# Shaping a helical minibinder against a DUF718 domain protein

The target was a DUF718 domain protein, with this sequence: MTTTSTPKREEQRLAQIIRVKPEHIAEYVRIHNPIPEPIERRIRECNIIDYSIFHDPQTNLLFASFKYIGSDYQRDMERMRSDPETLKWWKVTDAMQESLNVNSQGSTDTSNAWWTPCREVFRQA

The starting design was an 80-residue minibinder: LSENLKMSEKQQVHLDEVTEQFFERVRGLSAFMAAIAAGSGSEAEKLQELRNAAGAIAFQFLRQGRFLEQLGEEVRKDNQ

Folding the sequences together gives this model.
Amino acid sequence: MTTTSTPKREEQRLAQIIRVKPEHIAEYVRIHNPIPEPIERRIRECNIIDYSIFHDPQTNLLFASFKYIGSDYQRDMERMRSDPETLKWWKVTDAMQESLNVNSQGSTDTSNAWWTPCREVFRQA
Amino acid sequence: LSENLKMSEKQQVHLDEVTEQFFERVRGLSAFMAAIAAGSGSEAEKLQELRNAAGAIAFQFLRQGRFLEQLGEEVRKDNQ
């Protein structure tokens, strides 16, 4: 019998930024409080928890932060992109946003990310 | 000087298109700021709208800078 317990999986924390168009800020907030139930469900099914989006009113940057608790992030993101309700939702939210990546075609673009990932530089558990 | 680096025709067209879009947006935002300043809003309303416009301009510069960095790396890689 092994003397070691199963190691605890460290939760991956991710952060991303994009700009919200100022004319859409009020609507953006309204449609996220609450988000549609199918969207909330798919996010959980894709192993995303503790999801927050912060808005800086000076720059109109949106800062998303979430924990990923799954084992295959790329596969879970493929599951997200294959969900018709998520695609419908992203068409609405993409129209309210402007990406830092000029080449991005939107949230479904796998070669040119719509949201810009940020590097984690500090964490206190 | 760095003219020895060769950009493909596709890259040259893309640079021109993105750069023209950048200038169009900045010129439009600048004209909008002038209209806000000359308009009939309260000082508080004008200030808020000018802050939003200034933020949009700053974002366009950040976006353009990021594009130029990415294109430059692509061009250098293509010329190795």

The site on the target combined several kinds of structure. P22 lay in a helix, while R19, N60 and L61 lay in strands. Loops supplied Q58 and T59, as well as the continuous stretch E98, S99, L100, N101, V102 and N103. Every structure described here was computed, and every effect on binding was predicted by evaluating those modelled interfaces, not measured.

Each design was made by mutating the best one obtained up to that point, called the reference, and was then compared with it.

## The binder helices opposite target R19 and the E98 loop

The first design carried F59→Y in helix 2 of the binder. Per the model, binding moved downward relative to the starting design. Tyrosine adds a hydroxyl to the phenylalanine ring, which can be costly if it is buried without a partner. Neither design could be placed reliably on the target, however, so no contacts were available to explain the result. The starting design remained the reference.

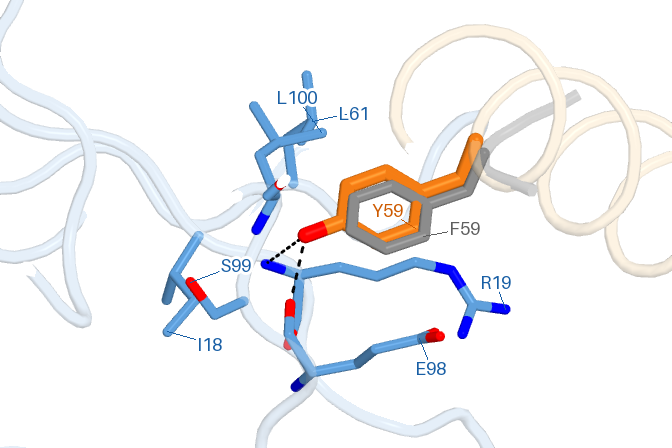
The binder mutation F59→Y, with the old side chain in gray, the new one in orange, and target residues including R19, L61, E98 and L100 in blue. Each close-up shows one of several predicted models, with close polar atoms joined by dashes; some don't hold up in repeat predictions, and the text doesn't count them.

The pair R25→K in helix 1 and R66→L in helix 2 was predicted to enhance affinity for the target compared with the reference. The binder, previously without a dependable placement, now took up a defined one. Its K25 formed a salt bridge with target E98, and its L66 rested against target L100. A leucine plausibly suited that nonpolar neighbor better than a charged arginine had, but the mutations arrived together and neither could be credited alone. Both were carried forward.

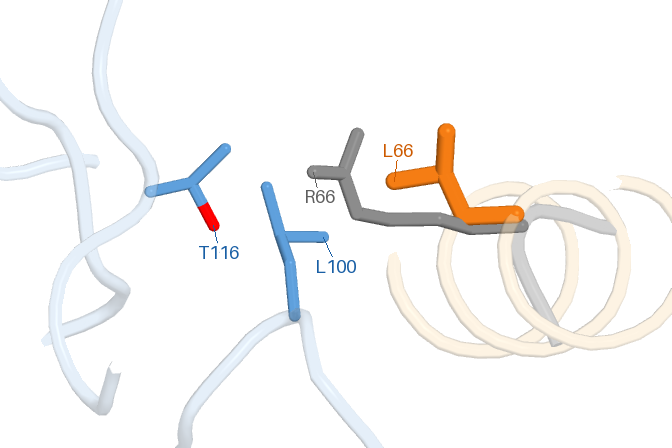
The binder mutation R66→L, shown with target L100 and T116.

The A56→D mutant, altered in helix 2, was expected to bind the target more avidly than the reference. The alanine had only grazed target R19, whereas the aspartate lay against it and formed a salt bridge. Binder N52 also gained a hydrogen bond to target N60. The new carboxylate came close to the like charge of target E98, but the favorable contacts apparently outweighed that repulsion. This design became the reference.

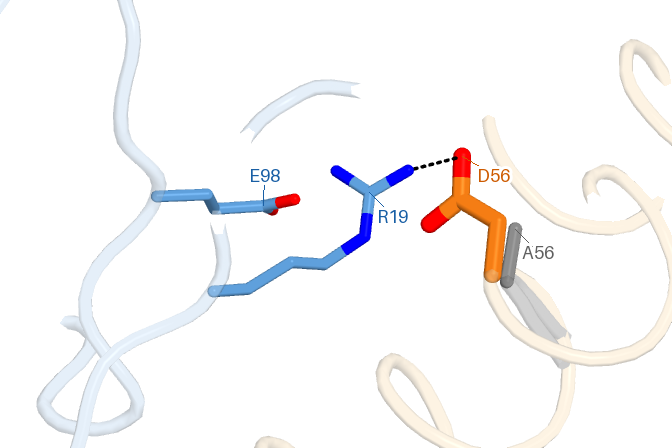
The binder mutation A56→D, shown with target R19 and E98.

After Q60→H in helix 2, modelled binding moved sharply downward relative to the reference. Binder Q60 had made a hydrogen bond to target E98, and with histidine in its place the model no longer settled on a bound arrangement. Histidine can also donate a hydrogen bond, but its shorter, stiffer side chain may have been unable to reach the carboxylate at a suitable angle. Q60 was retained.

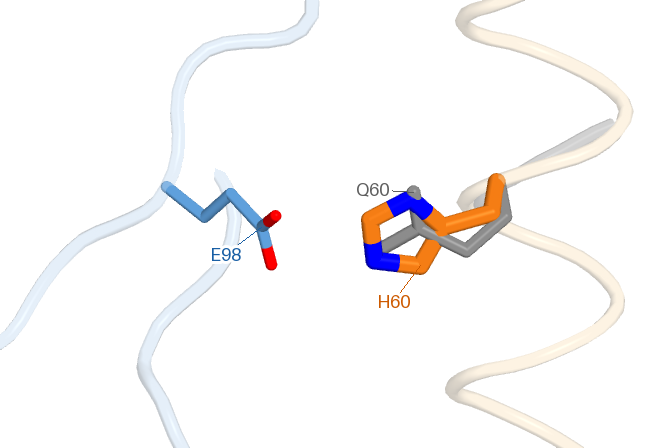
The binder mutation Q60→H, shown with target E98.

Combining K25→R in helix 1 with L66→F and Q70→P in helix 2 was predicted to reduce affinity greatly compared with the reference. Beforehand, binder K25 had been in only marginal contact with target E98, L66 had leaned on target L100, and Q70 had skimmed target N101 and N103. The mutant had no reliable placement. Proline lacks the backbone NH that a helix needs and was a reasonable suspect, although the bulkier phenylalanine or the restored arginine could also have contributed. None of these mutations was kept.

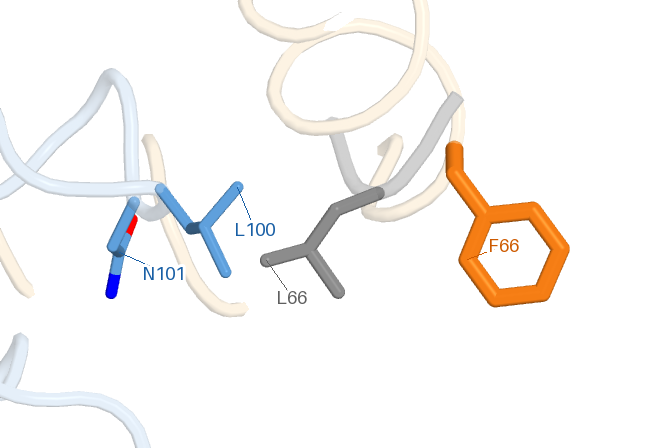
The binder mutation L66→F beside target L100 and N101, with the variant superimposed on the earlier design's pose.

The double mutant F59→S and R63→V, both in helix 2, was expected to bind far less avidly than the reference. The ring of binder F59 had nestled among target R19, L61, E98, S99 and L100. One helical turn away, R63 had formed a salt bridge with target E98, donated a hydrogen bond to the backbone of target S99, and lain along target L100 and V102. With serine and valine, no convincing complex emerged. The short side chains probably could not fill the same space, though this design did not separate their effects. It was set aside.

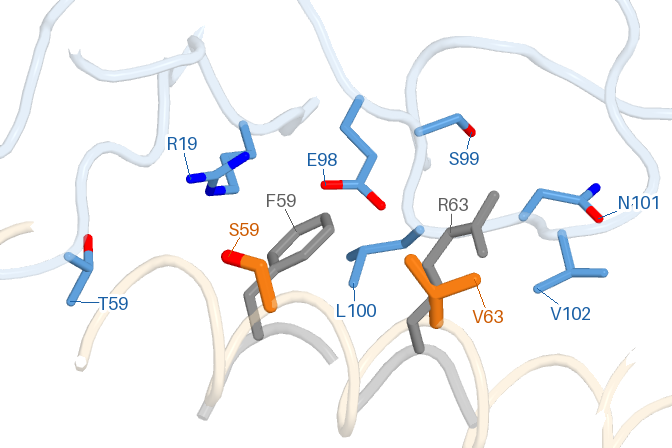
The binder mutations F59→S and R63→V near target R19, T59 and E98 through V102, with the variant laid onto the earlier design's pose.

## Helix 1 and the edge near target P22

Per the model, binding after K25→Y in helix 1 moved downward relative to the reference. The lysine had lightly brushed target E98, while the tyrosine made no lasting contact. Elsewhere, binder L66 gained contact with target N101, but N52 lost both its packing against target P22 and its hydrogen bond to target N60, and F59 lost contact with target S99. These changes suggested that replacing the lysine had shifted how helix 2 sat on the site. K25 stayed.

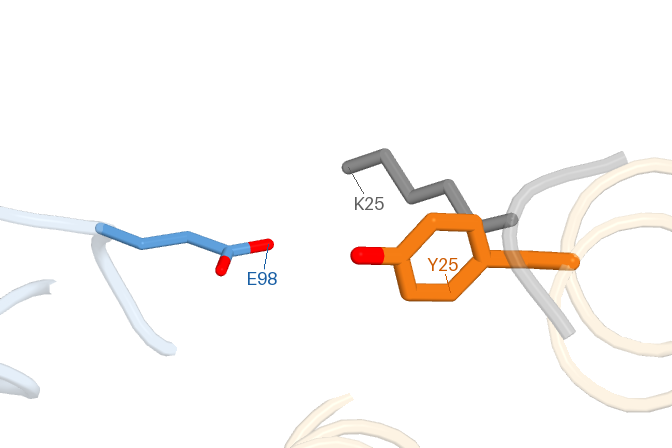
The binder mutation K25→Y, shown with target E98.

V13→A, also in helix 1, was predicted to enhance affinity compared with the reference. Neither valine nor alanine touched the target consistently, although binder L66 gained packing against target N101. That same contact had appeared with K25→Y, so the contacts did not readily explain the gain. Alanine favors a helix more than the β-branched valine does, which made an indirect effect possible. The design with A13 became the reference.

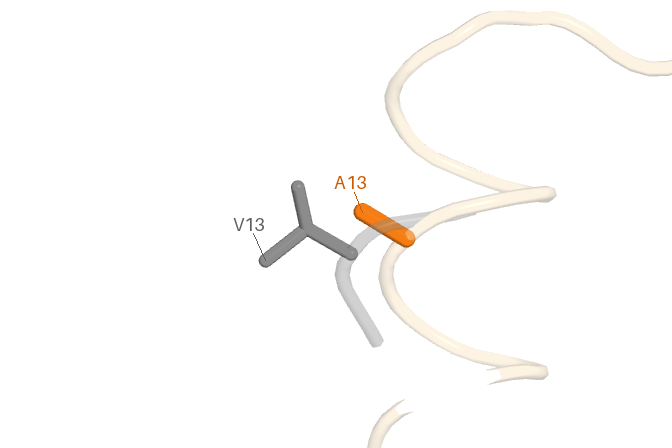
The binder mutation V13→A, with no target residue near enough to be drawn.

The N52→D mutant, altered in helix 2, was expected to bind about as well as the reference. Like the asparagine, the aspartate sat against target P22 and formed a hydrogen bond with target N60. The two side chains are similar in shape and can both accept hydrogen bonds, so these properties seemed to matter more here than charge. The reference was unchanged.

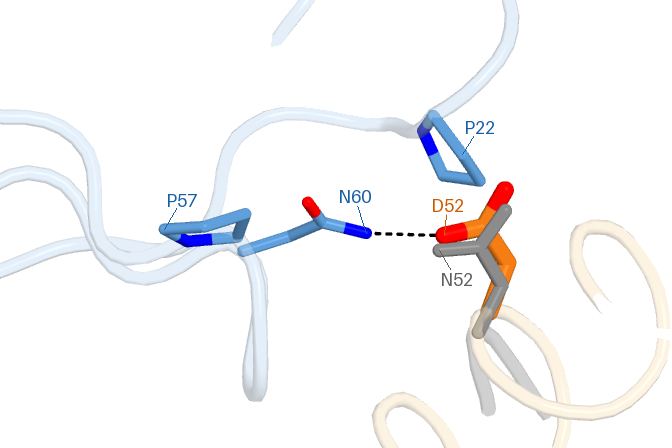
The binder mutation N52→D, shown with target P22, P57 and N60.

## The middle of helix 2 and the surrounding positions

With R63→L in helix 2, computed binding moved steeply downward relative to the reference. The arginine had engaged target E98, S99, L100 and V102, and the leucine mutant could not be positioned with any certainty. Leucine could in principle pack against nonpolar neighbors, but it could supply neither the salt bridge to target E98 nor the hydrogen bond to the backbone of target S99. This single mutation suggested that the position needed arginine's reach and charged tip. R63 was retained.

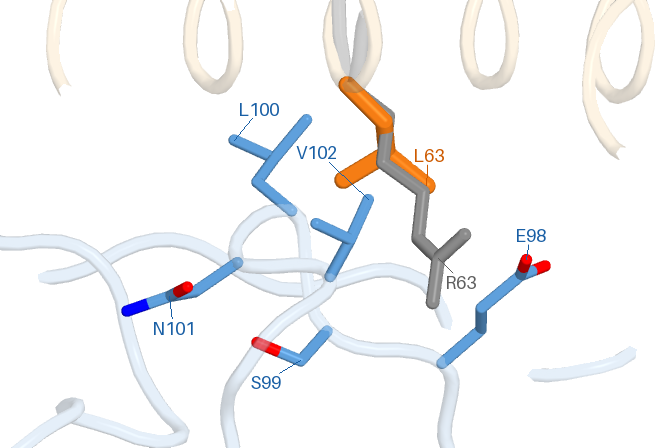
The binder mutation R63→L beside target E98 through V102, with the variant superimposed on the earlier design's pose.

Together, E24→A in helix 1 and K77→R in helix 2 were predicted to preserve affinity at about the level of the reference. Neither position made persistent contact with the target before or after mutation. That probably explained why removing a negative charge and exchanging one basic residue for another had so little net effect. The pair was not adopted.

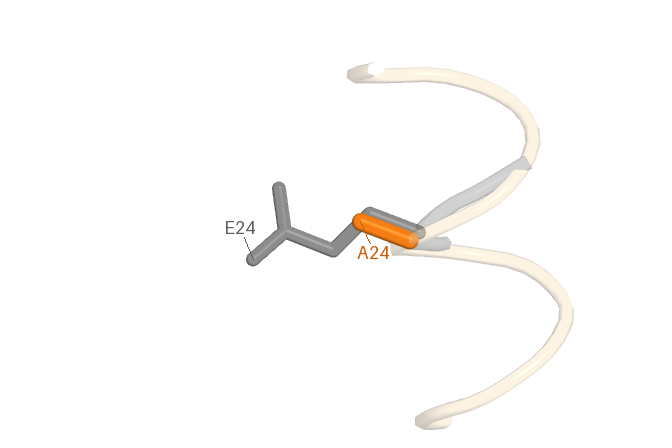
The binder mutation E24→A, with no target residue within drawing range.

The E49→A mutant, changed in helix 2, was expected to bind much as the reference did. Neither the glutamate nor the alanine engaged the target in a sustained way, so this charge appeared to contribute little to recognition. The reference kept E49.

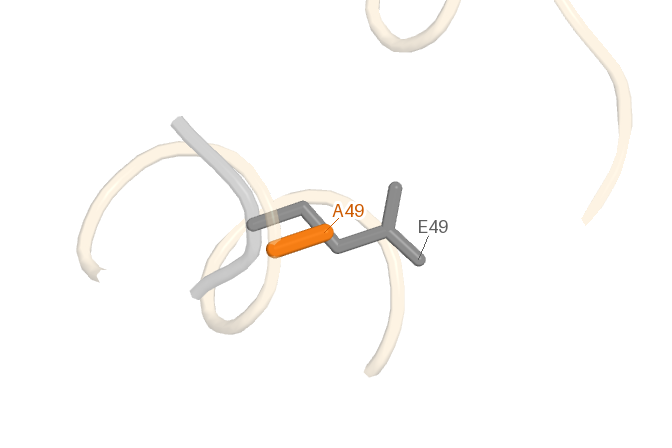
The binder mutation E49→A, with no target residue close enough to appear.

## Helix 2 from target T59 to target V102

Per the model, binding after L47→Q, N52→D and G55→A, all in helix 2, moved upward relative to the reference. Binder position 47 had no stable target contact in either form, and D52 kept the asparagine's contacts with target P22 and N60. G55 had scarcely reached target Q58 and T59, whereas A55 packed against T59. Meanwhile, binder K25 lost its salt bridge to target E98, and L66 lost its contact with target N101.

The added methyl group at position 55 offered an attractive explanation, since it could both fill a small gap and steady the helix, and N52→D alone had made little difference. G55→A was never tested separately, however, and an indirect contribution from L47→Q remained possible. All three mutations were carried forward.

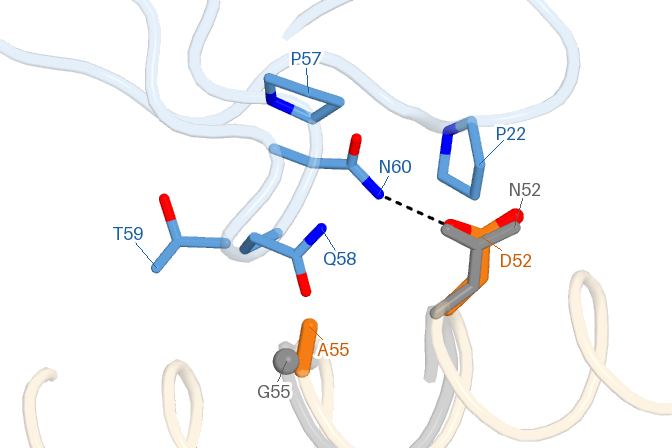
The binder mutations N52→D and G55→A, shown with target P22, P57, Q58, T59 and N60.

F59→L in helix 2 was predicted to reduce affinity severely compared with the reference. The phenylalanine had spanned target R19 and L61 in the strands and target E98, S99 and L100 in the loop. With leucine, the model found no trustworthy bound arrangement. Because leucine is also hydrophobic, the loss pointed to a need for the size and flat shape of the ring. F59 was kept.

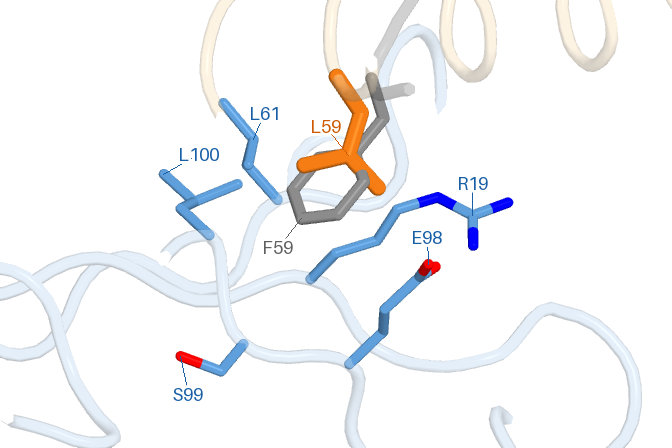
The binder mutation F59→L, shown with target R19, L61, E98, S99 and L100.

The mutant combining K25→E in helix 1 with R63→F and F67→M in helix 2 was expected to bind far less avidly than the reference. Binder K25 had been just within reach of target E98, R63 had made its polar and nonpolar contacts along that loop, and F67 had rested on target V102. The mutant's position on the target was unresolved. Given the result of R63→L, losing the arginine may have been enough, but a glutamate near target E98 and the loss of the ring at position 67 could have added to the cost. The reference stood.

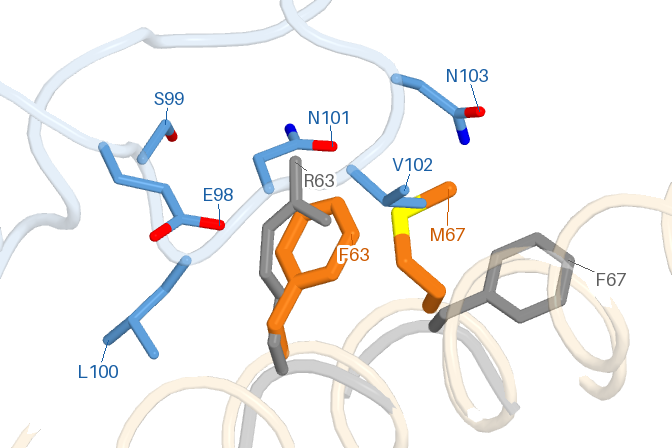
The binder mutations R63→F and F67→M beside target E98 through N103, with the variant laid onto the earlier design's pose.

After F67→L in helix 2, modelled binding moved far downward relative to the reference. Leucine still contacted target V102, as phenylalanine had, and binder K25 even regained its salt bridge to target E98. The contacts alone therefore did not explain so large a drop, though the broader ring may have covered the valine more completely. F67 was retained.

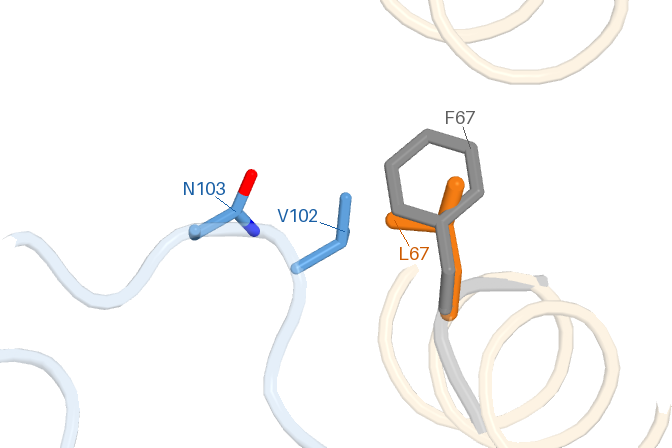
The binder mutation F67→L, shown with target V102 and N103.

## The whole interface

The best design overall carried V13→A, R25→K, L47→Q, N52→D, G55→A, A56→D and R66→L. It was predicted to bind far better than the starting design, and its interface was modelled with confidence.

Its sequence was: LSENLKMSEKQQAHLDEVTEQFFEKVRGLSAFMAAIAAGSGSEAEKQQELRDAAADIAFQFLRQGLFLEQLGEEVRKDNQ

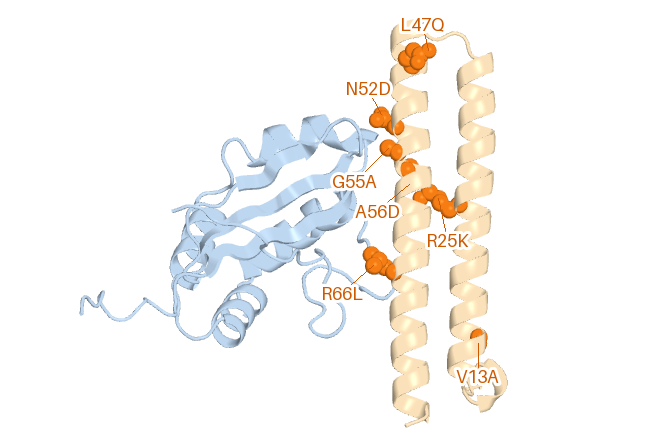
The whole final complex, with the target in pale blue, the binder in pale orange, and the side chains that differ from the start as orange spheres.

The predictions favored a binder that laid one helix across the target's strands and its E98 loop. At the center they favored phenylalanine at binder position 59 to span strands and loop, glutamine at 60 to hydrogen-bond with target E98, and arginine at 63 to pair with that glutamate while reaching the loop backbone. Beside these, leucine at 66 and phenylalanine at 67 covered target L100 and V102, respectively. From helix 1, V18 also packed against target V102 and H14 formed a hydrogen bond with target N103, although neither was tested by mutation.

Toward the other end of the site, the predictions favored aspartate at binder position 56 opposite target R19, and accepted either asparagine or aspartate at 52 beside target P22 and N60. Alanine was preferred to valine at binder position 13. Alanine at 55, like leucine at 66, was supported only as part of a combination, while the mutations at 24, 49 and 77 made little difference.

The predictions argued against leucine in place of binder F59, R63 or F67, histidine at 60, and tyrosine at 25. With less certainty, they also argued against tyrosine at 59 and proline within helix 2. Hydrophobic character alone did not suffice in these models, which favored aromatic rings against the target's nonpolar side chains and well-placed polar partners for its R19 and E98.